# A minibinder against an EAL domain-containing protein

The target, an EAL domain-containing protein from Alphaproteobacteria: MVFEFPQADLLSMDERTRNRLSALGESGYSFGLDHVDDLRLDAAFLKSLYVRFVKVDADILLGEQVDLHPGDVRRALKRQGIDLIASKIEEESQVLELLDLDISLAQGYLFGKPRLNREDGGGESG

The starting design, a 79-residue minibinder: MSKKKKKKSKRIRKFIKKYRKLYDDFWETVNLPEDVSISPIVPLPDDDDSKVSIYIWASMPILNDDGEVVGYLSNPTEI

The two are predicted to dock like this:
């Protein structure tokens, strides 16, 4: 089970809240960091908080990256057991660019829109 | 575009088409609680023989006392 929260909340989080997250992580929860717009991530720190997923919009990964190569970011996270997900993928060309950066998990409307509960009862008998 | 990139582009287009069909087929069979949504999480292929796997990210919003979304409770699942 994963609790997702934005990077801005992590950056403003007080020590009491971090301790609560660590306690949940020790009990078996994992965390996801979304709305990531600063790729200067401390992967060891994220692992210490039981973060297992980091979501970054493709525009950020494929945009201006003068100080950090996104592939290096992905590999640093992976060494700590953290998966980088490229989000908001809309075009096939973005997929090709992401693969060139060694980024291999993606999400976006190109693959399928988010879906809410179906009123037709699909998947459940009864 | 190089010959290698042109071939890779064609494979990716074929993969996306196959993935979208499998995701649509899965949606026809899934039954989720009212306030839960799903979206695909796609492992991108690195060769022609890559198996197409469907991962979903099932999410429920967590609200504060003012009704604002403060996070999501999510479950990644392979199907």
């Amino acid at each position: 089970m994963v609790f997702e929260f934005p990077q801005a909340d992590l950056l403003s989080m007080d020590e009491r809240t971090r301790n609560r997250l660590s306690a949940l992580g020790e009990s078996g929860y994992s965390f996801g960091l979304d709305h990531v717009d600063d790729l200067r991530l401390d992967a060891a720190f994220l692992k210490s908080l039981y973060v297992r997923f980091v979501k970054v919009d493709a525009d950020i990964l494929l945009g201006e990256q003068v100080d950090l190569h996104p592939g290096d970011v992905r590999r640093a996270l992976k060494r700590q057991g953290i998966d980088l997900i490229a989000s908001k993928i809309e075009e096939e060309s973005q997929v090709l660019e992401l693969l060139d950066l060694d980024i291999s998990l993606a999400q976006g409307y190109l693959f399928g829109k988010p879906r809410l509960n179906r009123e037709d009862g699909g998947g459940e008998s009864g | 575009m190089s010959k290698k990139k042109k071939k890779k582009s064609k494979r990716i287009r074929k993969f996306i088409k196959k993935y979208r069909k499998l995701y649509d087929d899965f949606w026809e069979t899934v039954n989720l609680p009212e306030d839960v949504s799903i979206s695909p999480i796609v492992p991108l292929p690195d060769d022609d023989d890559s198996k197409v796997s469907i991962y979903i990210w099932a999410s429920m919003p967590i609200l504060n006392d003012d009704g604002e979304v403060v996070g999501y409770l999510s479950n990644p699942t392979e199907i």

The site spanned several parts of the target. Binder helix 1 ran from the target's Glu92–Asp100 helix to its Leu110–Arg118 loop. Binder strand 1 made backbone hydrogen bonds to the target's Ala106 and Arg115, strand 2 lay over the target's Phe53 and Lys55, and strand 3 paired with the target's N-terminal strand.

The structures here were all predicted, and every verdict on binding was computed from their interfaces, not measured. Each round mutated the best design so far and was compared with it.

## Helix 1, strand 3 and the loop at position 44

In round 1, Tyr23His lowered predicted affinity and was dropped. In helix 1, the tyrosine had rested against the target's Gly112 and Arg115 and hydrogen-bonded to the Lys113 backbone. Histidine is shorter and may not have spanned that gap, though the variant's placement was too uncertain to tell.

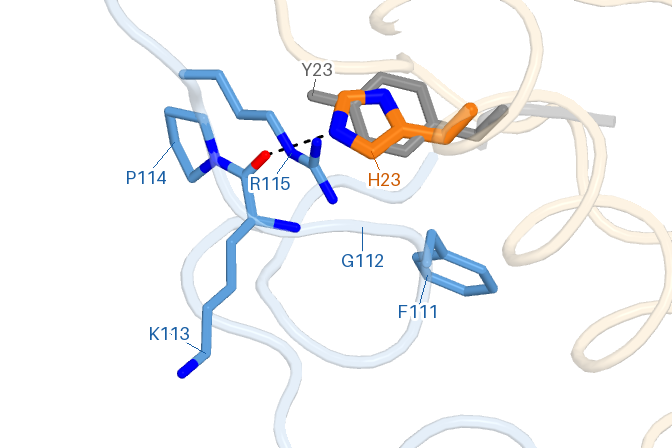
Tyr23His beside target residues Phe111 to Arg115, with the old side chain gray, the new one orange and the target's residues blue. Only one of the repeated predictions is pictured each time, with dashes for its possible hydrogen bonds; some don't hold up in repeat predictions, and the text doesn't count them.

Round 2, Lys5Arg/Pro76Ile, gave a better predicted binder, and both mutations were kept. Arg5 in helix 1 preserved the salt bridge to the target's Asp100. In strand 3, Ile76 touched the target's Phe53, whereas proline had also reached Val2. Other contacts were lost too, so the interface offered no clear explanation for the gain.

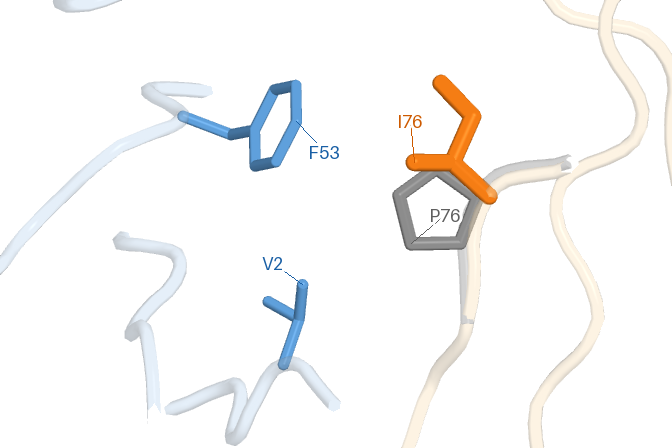
Pro76Ile with the target's Val2 and Phe53.

With Leu44Glu in round 3, predicted affinity fell sharply, and the leucine stayed. Just past strand 1, it had nestled among the target's Val95, Leu99, Ser104, Ala106 and Phe111. The variant could not be placed reliably, but burying a carboxylate in such a greasy pocket would probably be costly.

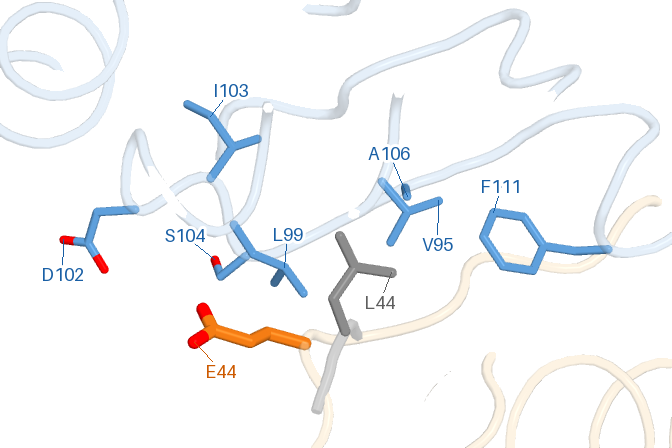
Leu44Glu among target residues including Val95, Leu99, Ala106 and Phe111.

Ile16Arg/Arg20Phe, in round 4, was predicted to be harmless but no help, and was not adopted. In helix 1, Ile16 had touched the target's Glu92, Leu110 and Phe111; arginine kept only Leu110 and hydrogen-bonded to its backbone. Phe20 stayed against the target's Phe111 but lacked Arg20's bond to that same backbone. The two positions had traded polar and nonpolar roles, which may have evened things out.

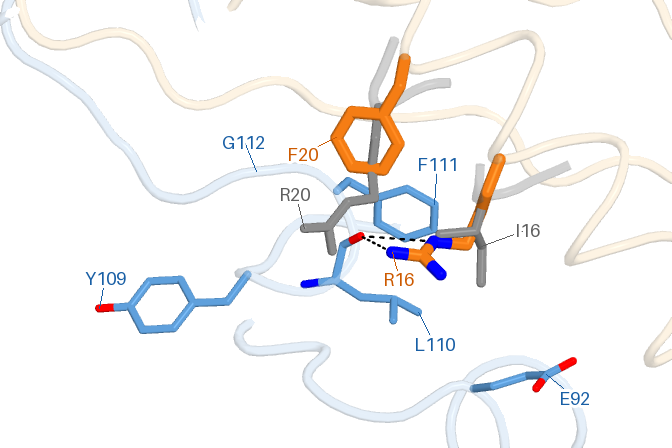
Ile16Arg/Arg20Phe with the target's Glu92, Leu110 and Phe111.

## Strand 1 and its flanking loops

The modelled interaction got weaker with Pro40Thr/Ile76Ser in round 5, and the pair was discarded. Pro40 in strand 1 had sat against the target's Phe111 and Gly112, while threonine only grazed the area. Ser76 lost hold of the target's Phe53. Both mutations replaced nonpolar surface with a hydroxyl, and either could have been responsible.

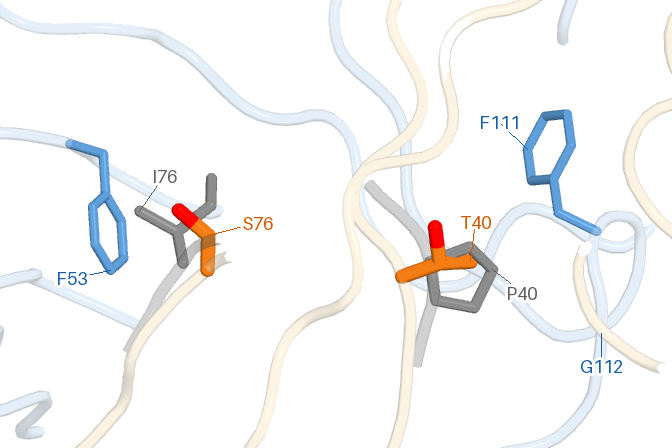
Pro40Thr/Ile76Ser with the target's Phe53, Phe111 and Gly112.

Round 6 tried Leu44Tyr, which left predicted affinity about level, so leucine remained. Tyrosine kept the backbone hydrogen bond to the target's Ser104 and still met Val95, Leu99 and Phe111, though not Ala106. The pocket apparently had room for an aromatic ring.

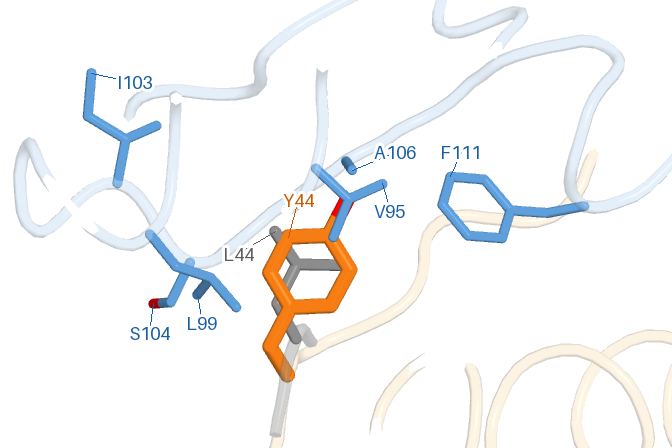
Leu44Tyr with the target's Val95, Leu99, Ser104, Ala106 and Phe111.

In round 7, Ile41Asp/Val42Trp made a far poorer predicted binder and was rejected. In strand 1, Ile41 had leaned on the target's Ile85 and Gln107, and Val42 had touched Phe111 while pairing with the Ala106 backbone. No dependable binding mode emerged. A charge beside the target's Ile85, a bulky ring in valine's place, or both may have disrupted the pairing.

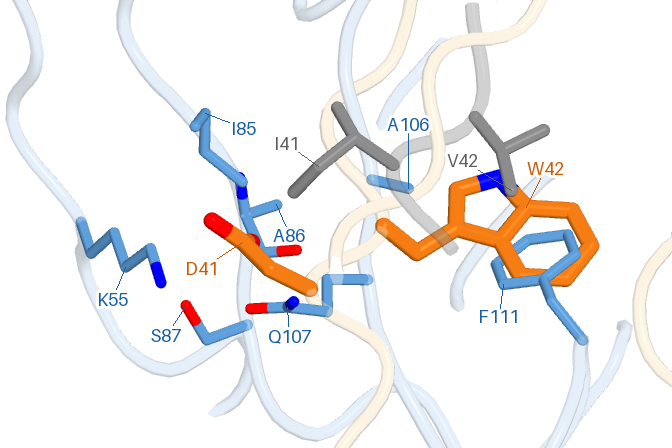
Ile41Asp/Val42Trp laid onto the earlier design's pose, near the target's Ile85, Ala106, Gln107 and Phe111.

Round 8 brought Val36Ile/Leu44Gly, and predicted affinity decreased; neither was retained. Val36, in the loop before strand 1, had made a backbone hydrogen bond to the target's Asn117, which isoleucine merely brushed. Gly44 kept its backbone bond to the target's Ser104 but left the pocket empty. That vacancy was a plausible cause, although the mutations were not tested separately.

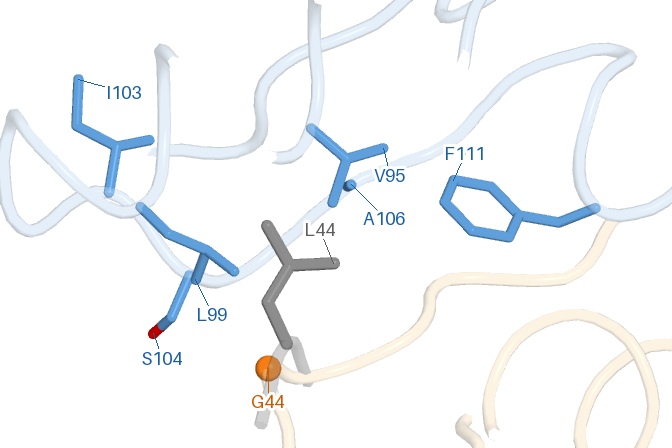
Leu44Gly with the target's Val95, Leu99, Ser104, Ala106 and Phe111.

## Along helix 1 and across the strands

Trp27Tyr, in round 9, raised predicted affinity greatly and was carried forward. Late in helix 1, the tryptophan had lain against the target's Arg115 and Arg118. Tyrosine kept Arg115 and added a hydrogen bond to the Leu116 backbone, while binder Tyr23 and Leu32 gained contacts with the same target loop. A smaller ring tipped with a hydroxyl seemed to let the loop settle more snugly.

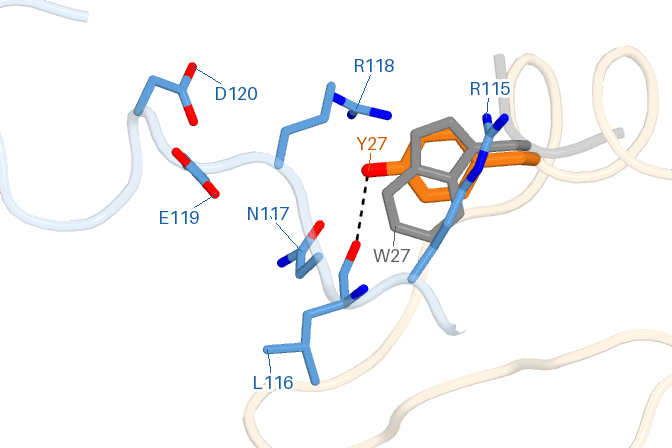
Trp27Tyr beside target residues Arg115 to Asp120.

Round 10, Ile12Phe/Pro43Lys, was predicted to be very harmful and was set aside. In helix 1, Ile12 had touched the target's Val95 and Leu99. Phenylalanine kept Val95 but shifted toward Glu92, Leu110 and Phe111, and binder Ile16 lost its contacts with the target's Glu92 and Leu110. In strand 1, Lys43 met the target's Leu105, which proline had only skimmed. The ring may have crowded its neighbor, but losing the proline could also have mattered.

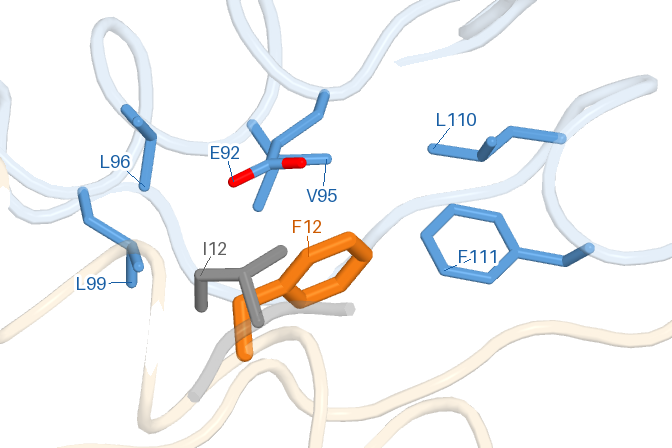
Ile12Phe with the target's Glu92, Val95, Leu99, Leu110 and Phe111.

Predicted affinity fell steeply in round 11 with Ile38Phe/Ser39Lys, which was also dropped. Early in strand 1, Ile38 had made a backbone hydrogen bond to the target's Arg115; phenylalanine lost it and only grazed Pro114. Ser39 had touched the target's Pro114 and hydrogen-bonded to Gln107, whereas lysine simply lay against Gln107. Binder Leu32 also let go of the target's loop, suggesting that the larger side chains had pried this region apart.

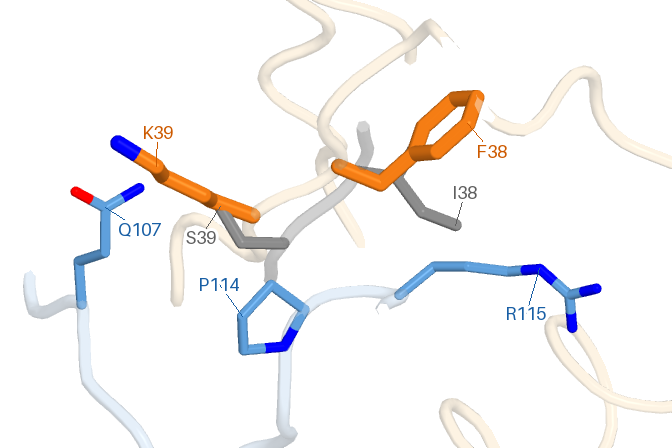
Ile38Phe/Ser39Lys with the target's Gln107, Pro114 and Arg115.

In round 12, Arg13Lys/Tyr72Val made the modelled interaction much weaker and was not kept. Lys13 in helix 1 preserved the salt bridge to the target's Glu92, and Val72 in strand 3 preserved the backbone bond to the target's Glu4. Binder positions 41 and 42 lost contact with the target's Leu105 and Ala106, respectively, but other contacts appeared. These shifts did not explain so large a drop.

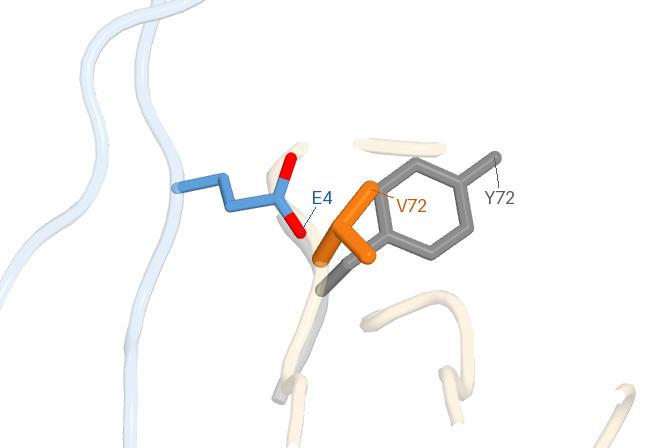
Tyr72Val with the target's Glu4.

Ser9Ala/Ser74Thr was predicted to be helpful in round 13, and both mutations stayed. Position 9 in helix 1 made only glancing contact with the target before and after. Thr74 in strand 3 kept serine's hydrogen bonds to the target's Val2 backbone and Glu4. Alanine generally favors helices and threonine favors strands, so the benefit may have come from a steadier binder fold.

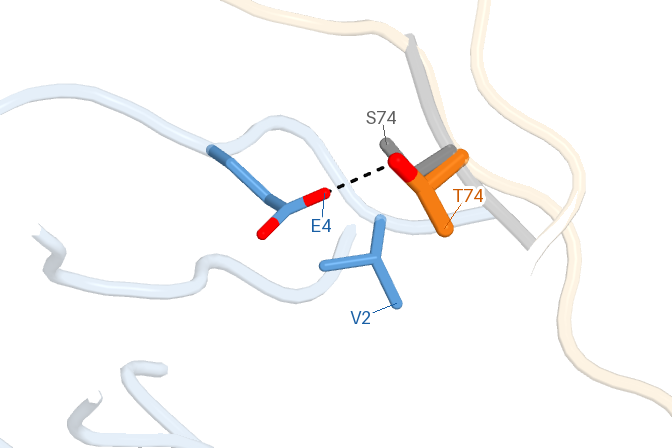
Ser74Thr with the target's Val2 and Glu4.

## Strand 2 and the ends of helix 1

Round 14 combined Ile41Val/Trp57Phe; predicted affinity increased, and this became the best design so far. Val41 kept isoleucine's contacts with the target's Ile85 and Gln107. In strand 2, Phe57 still covered the target's Phe53, Lys55 and Ile85, giving up Glu4. No new contact accounted for the gain, though smaller nonpolar side chains may have fitted more easily around the target's Ile85.

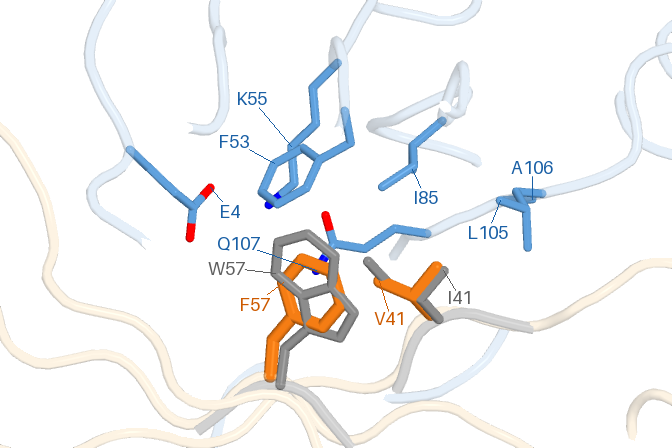
Ile41Val/Trp57Phe with the target's Glu4, Phe53, Lys55, Ile85 and Gln107.

Lys8Tyr gave a poorer predicted binder in round 15, so lysine was retained. Early in helix 1, it had laid its aliphatic stem across the target's Leu96 and Leu99 and formed a salt bridge with Asp100. Tyrosine kept only Leu99. This spot seemed to suit a flexible side chain offering both a hydrocarbon stem and a positive charge.

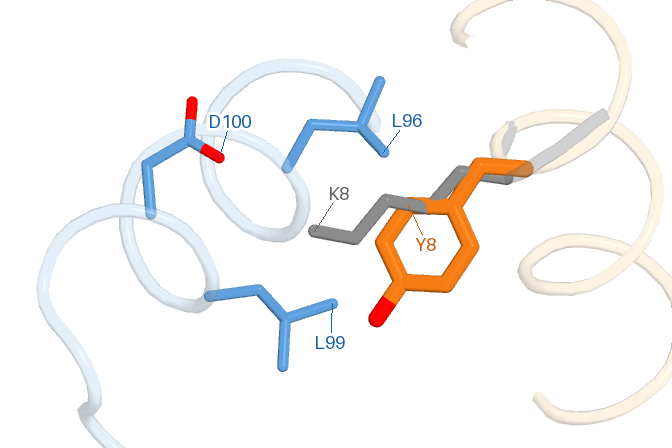
Lys8Tyr with the target's Leu96, Leu99 and Asp100.

In round 16, Phe57His was predicted to be harmful and was rejected. Histidine hydrogen-bonded to the target's Glu4 and Lys55 but gave up phenylalanine's nonpolar contacts with Phe53, Lys55 and Ile85. Binder Val41 also lost the target's Ile85. The new polar bonds apparently could not repay the lost hydrophobic burial.

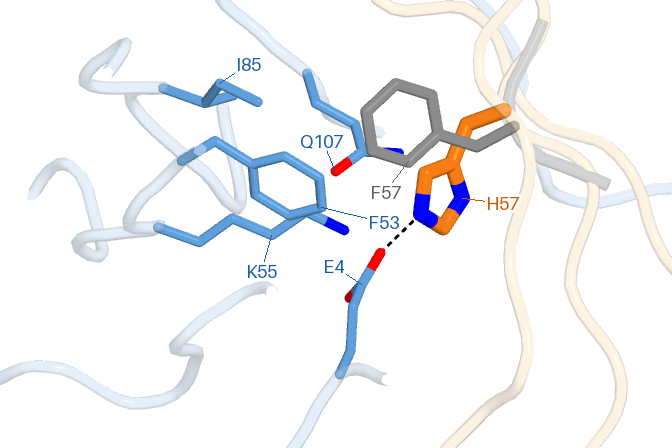
Phe57His with the target's Glu4, Phe53, Lys55 and Ile85.

Glu34Arg, in round 17, left predicted affinity essentially unchanged and was not taken up. In the loop after helix 1, neither side chain made lasting contact with the target, which probably explained why reversing the charge mattered so little.

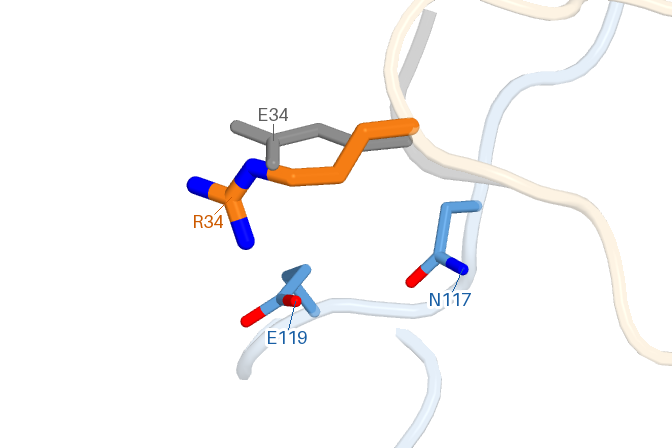
Glu34Arg with the target's Asn117 and Glu119.

With Tyr27Ile/Glu28Arg in round 18, the modelled interaction got weaker, and the pair was discarded. Isoleucine only brushed the target's Arg115, losing tyrosine's contact with Arg118 and its bond to the Leu116 backbone. Arg28 lost the backbone hydrogen bond that Glu28 had made to the target's Arg118. Removing the ring was a likely cause, but a positive charge near the target's arginines could have contributed.

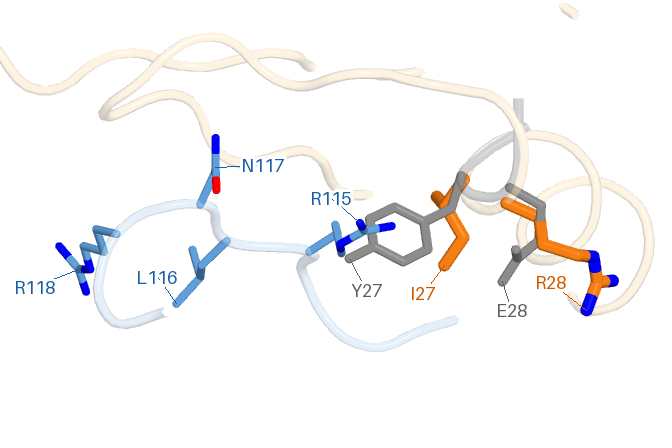
Tyr27Ile/Glu28Arg beside target residues Arg115 to Arg118.

## The whole interface

The best design overall came from round 14 and carried Lys5Arg/Ser9Ala/Trp27Tyr/Ile41Val/Trp57Phe/Ser74Thr/Pro76Ile. It was a far better predicted binder than the start, with a confidently modelled interface.

Its sequence: MSKKRKKKAKRIRKFIKKYRKLYDDFYETVNLPEDVSISPVVPLPDDDDSKVSIYIFASMPILNDDGEVVGYLTNITEI

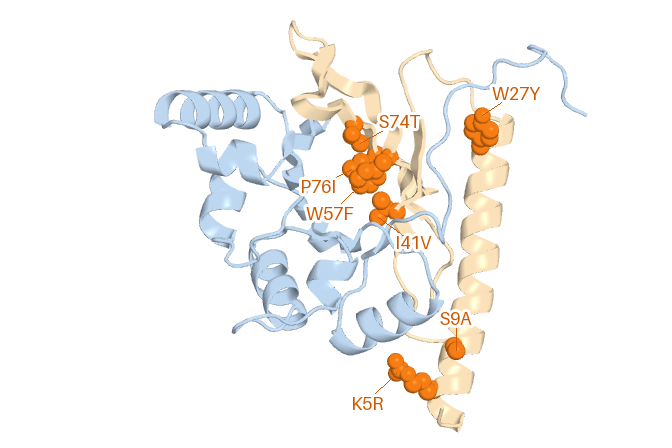
The final complex, with the target pale blue, the binder pale orange and the side chains that differ from the start as orange spheres.

The predictions favored a binder that held the target's Leu110–Arg118 loop with tyrosines at positions 23 and 27, their rings against Arg115 and their hydrogen bonds directed at the backbone. They favored leucine or tyrosine at 44 for the pocket by the target's Val95 and Leu99, and phenylalanine at 57 with valine at 41 around the target's Ile85. Positive side chains at 5, 8 and 13 met the target's Asp100 and Glu92. Beneath these contacts, the backbone at binder positions 38, 42, 44, 72 and 74 paired with the target's own.

The predictions argued against a negative charge at 44, histidine at 23 or 57, and tyrosine at 8. On the evidence of paired mutations only, they also discouraged emptying the pocket at 44, adding bulk or charge along strand 1, enlarging Ile12, and making the Arg13Lys/Tyr72Val exchange. Overall, they favored well-fitted nonpolar side chains of moderate size, with hydrogen bonds that added to that fit without displacing it.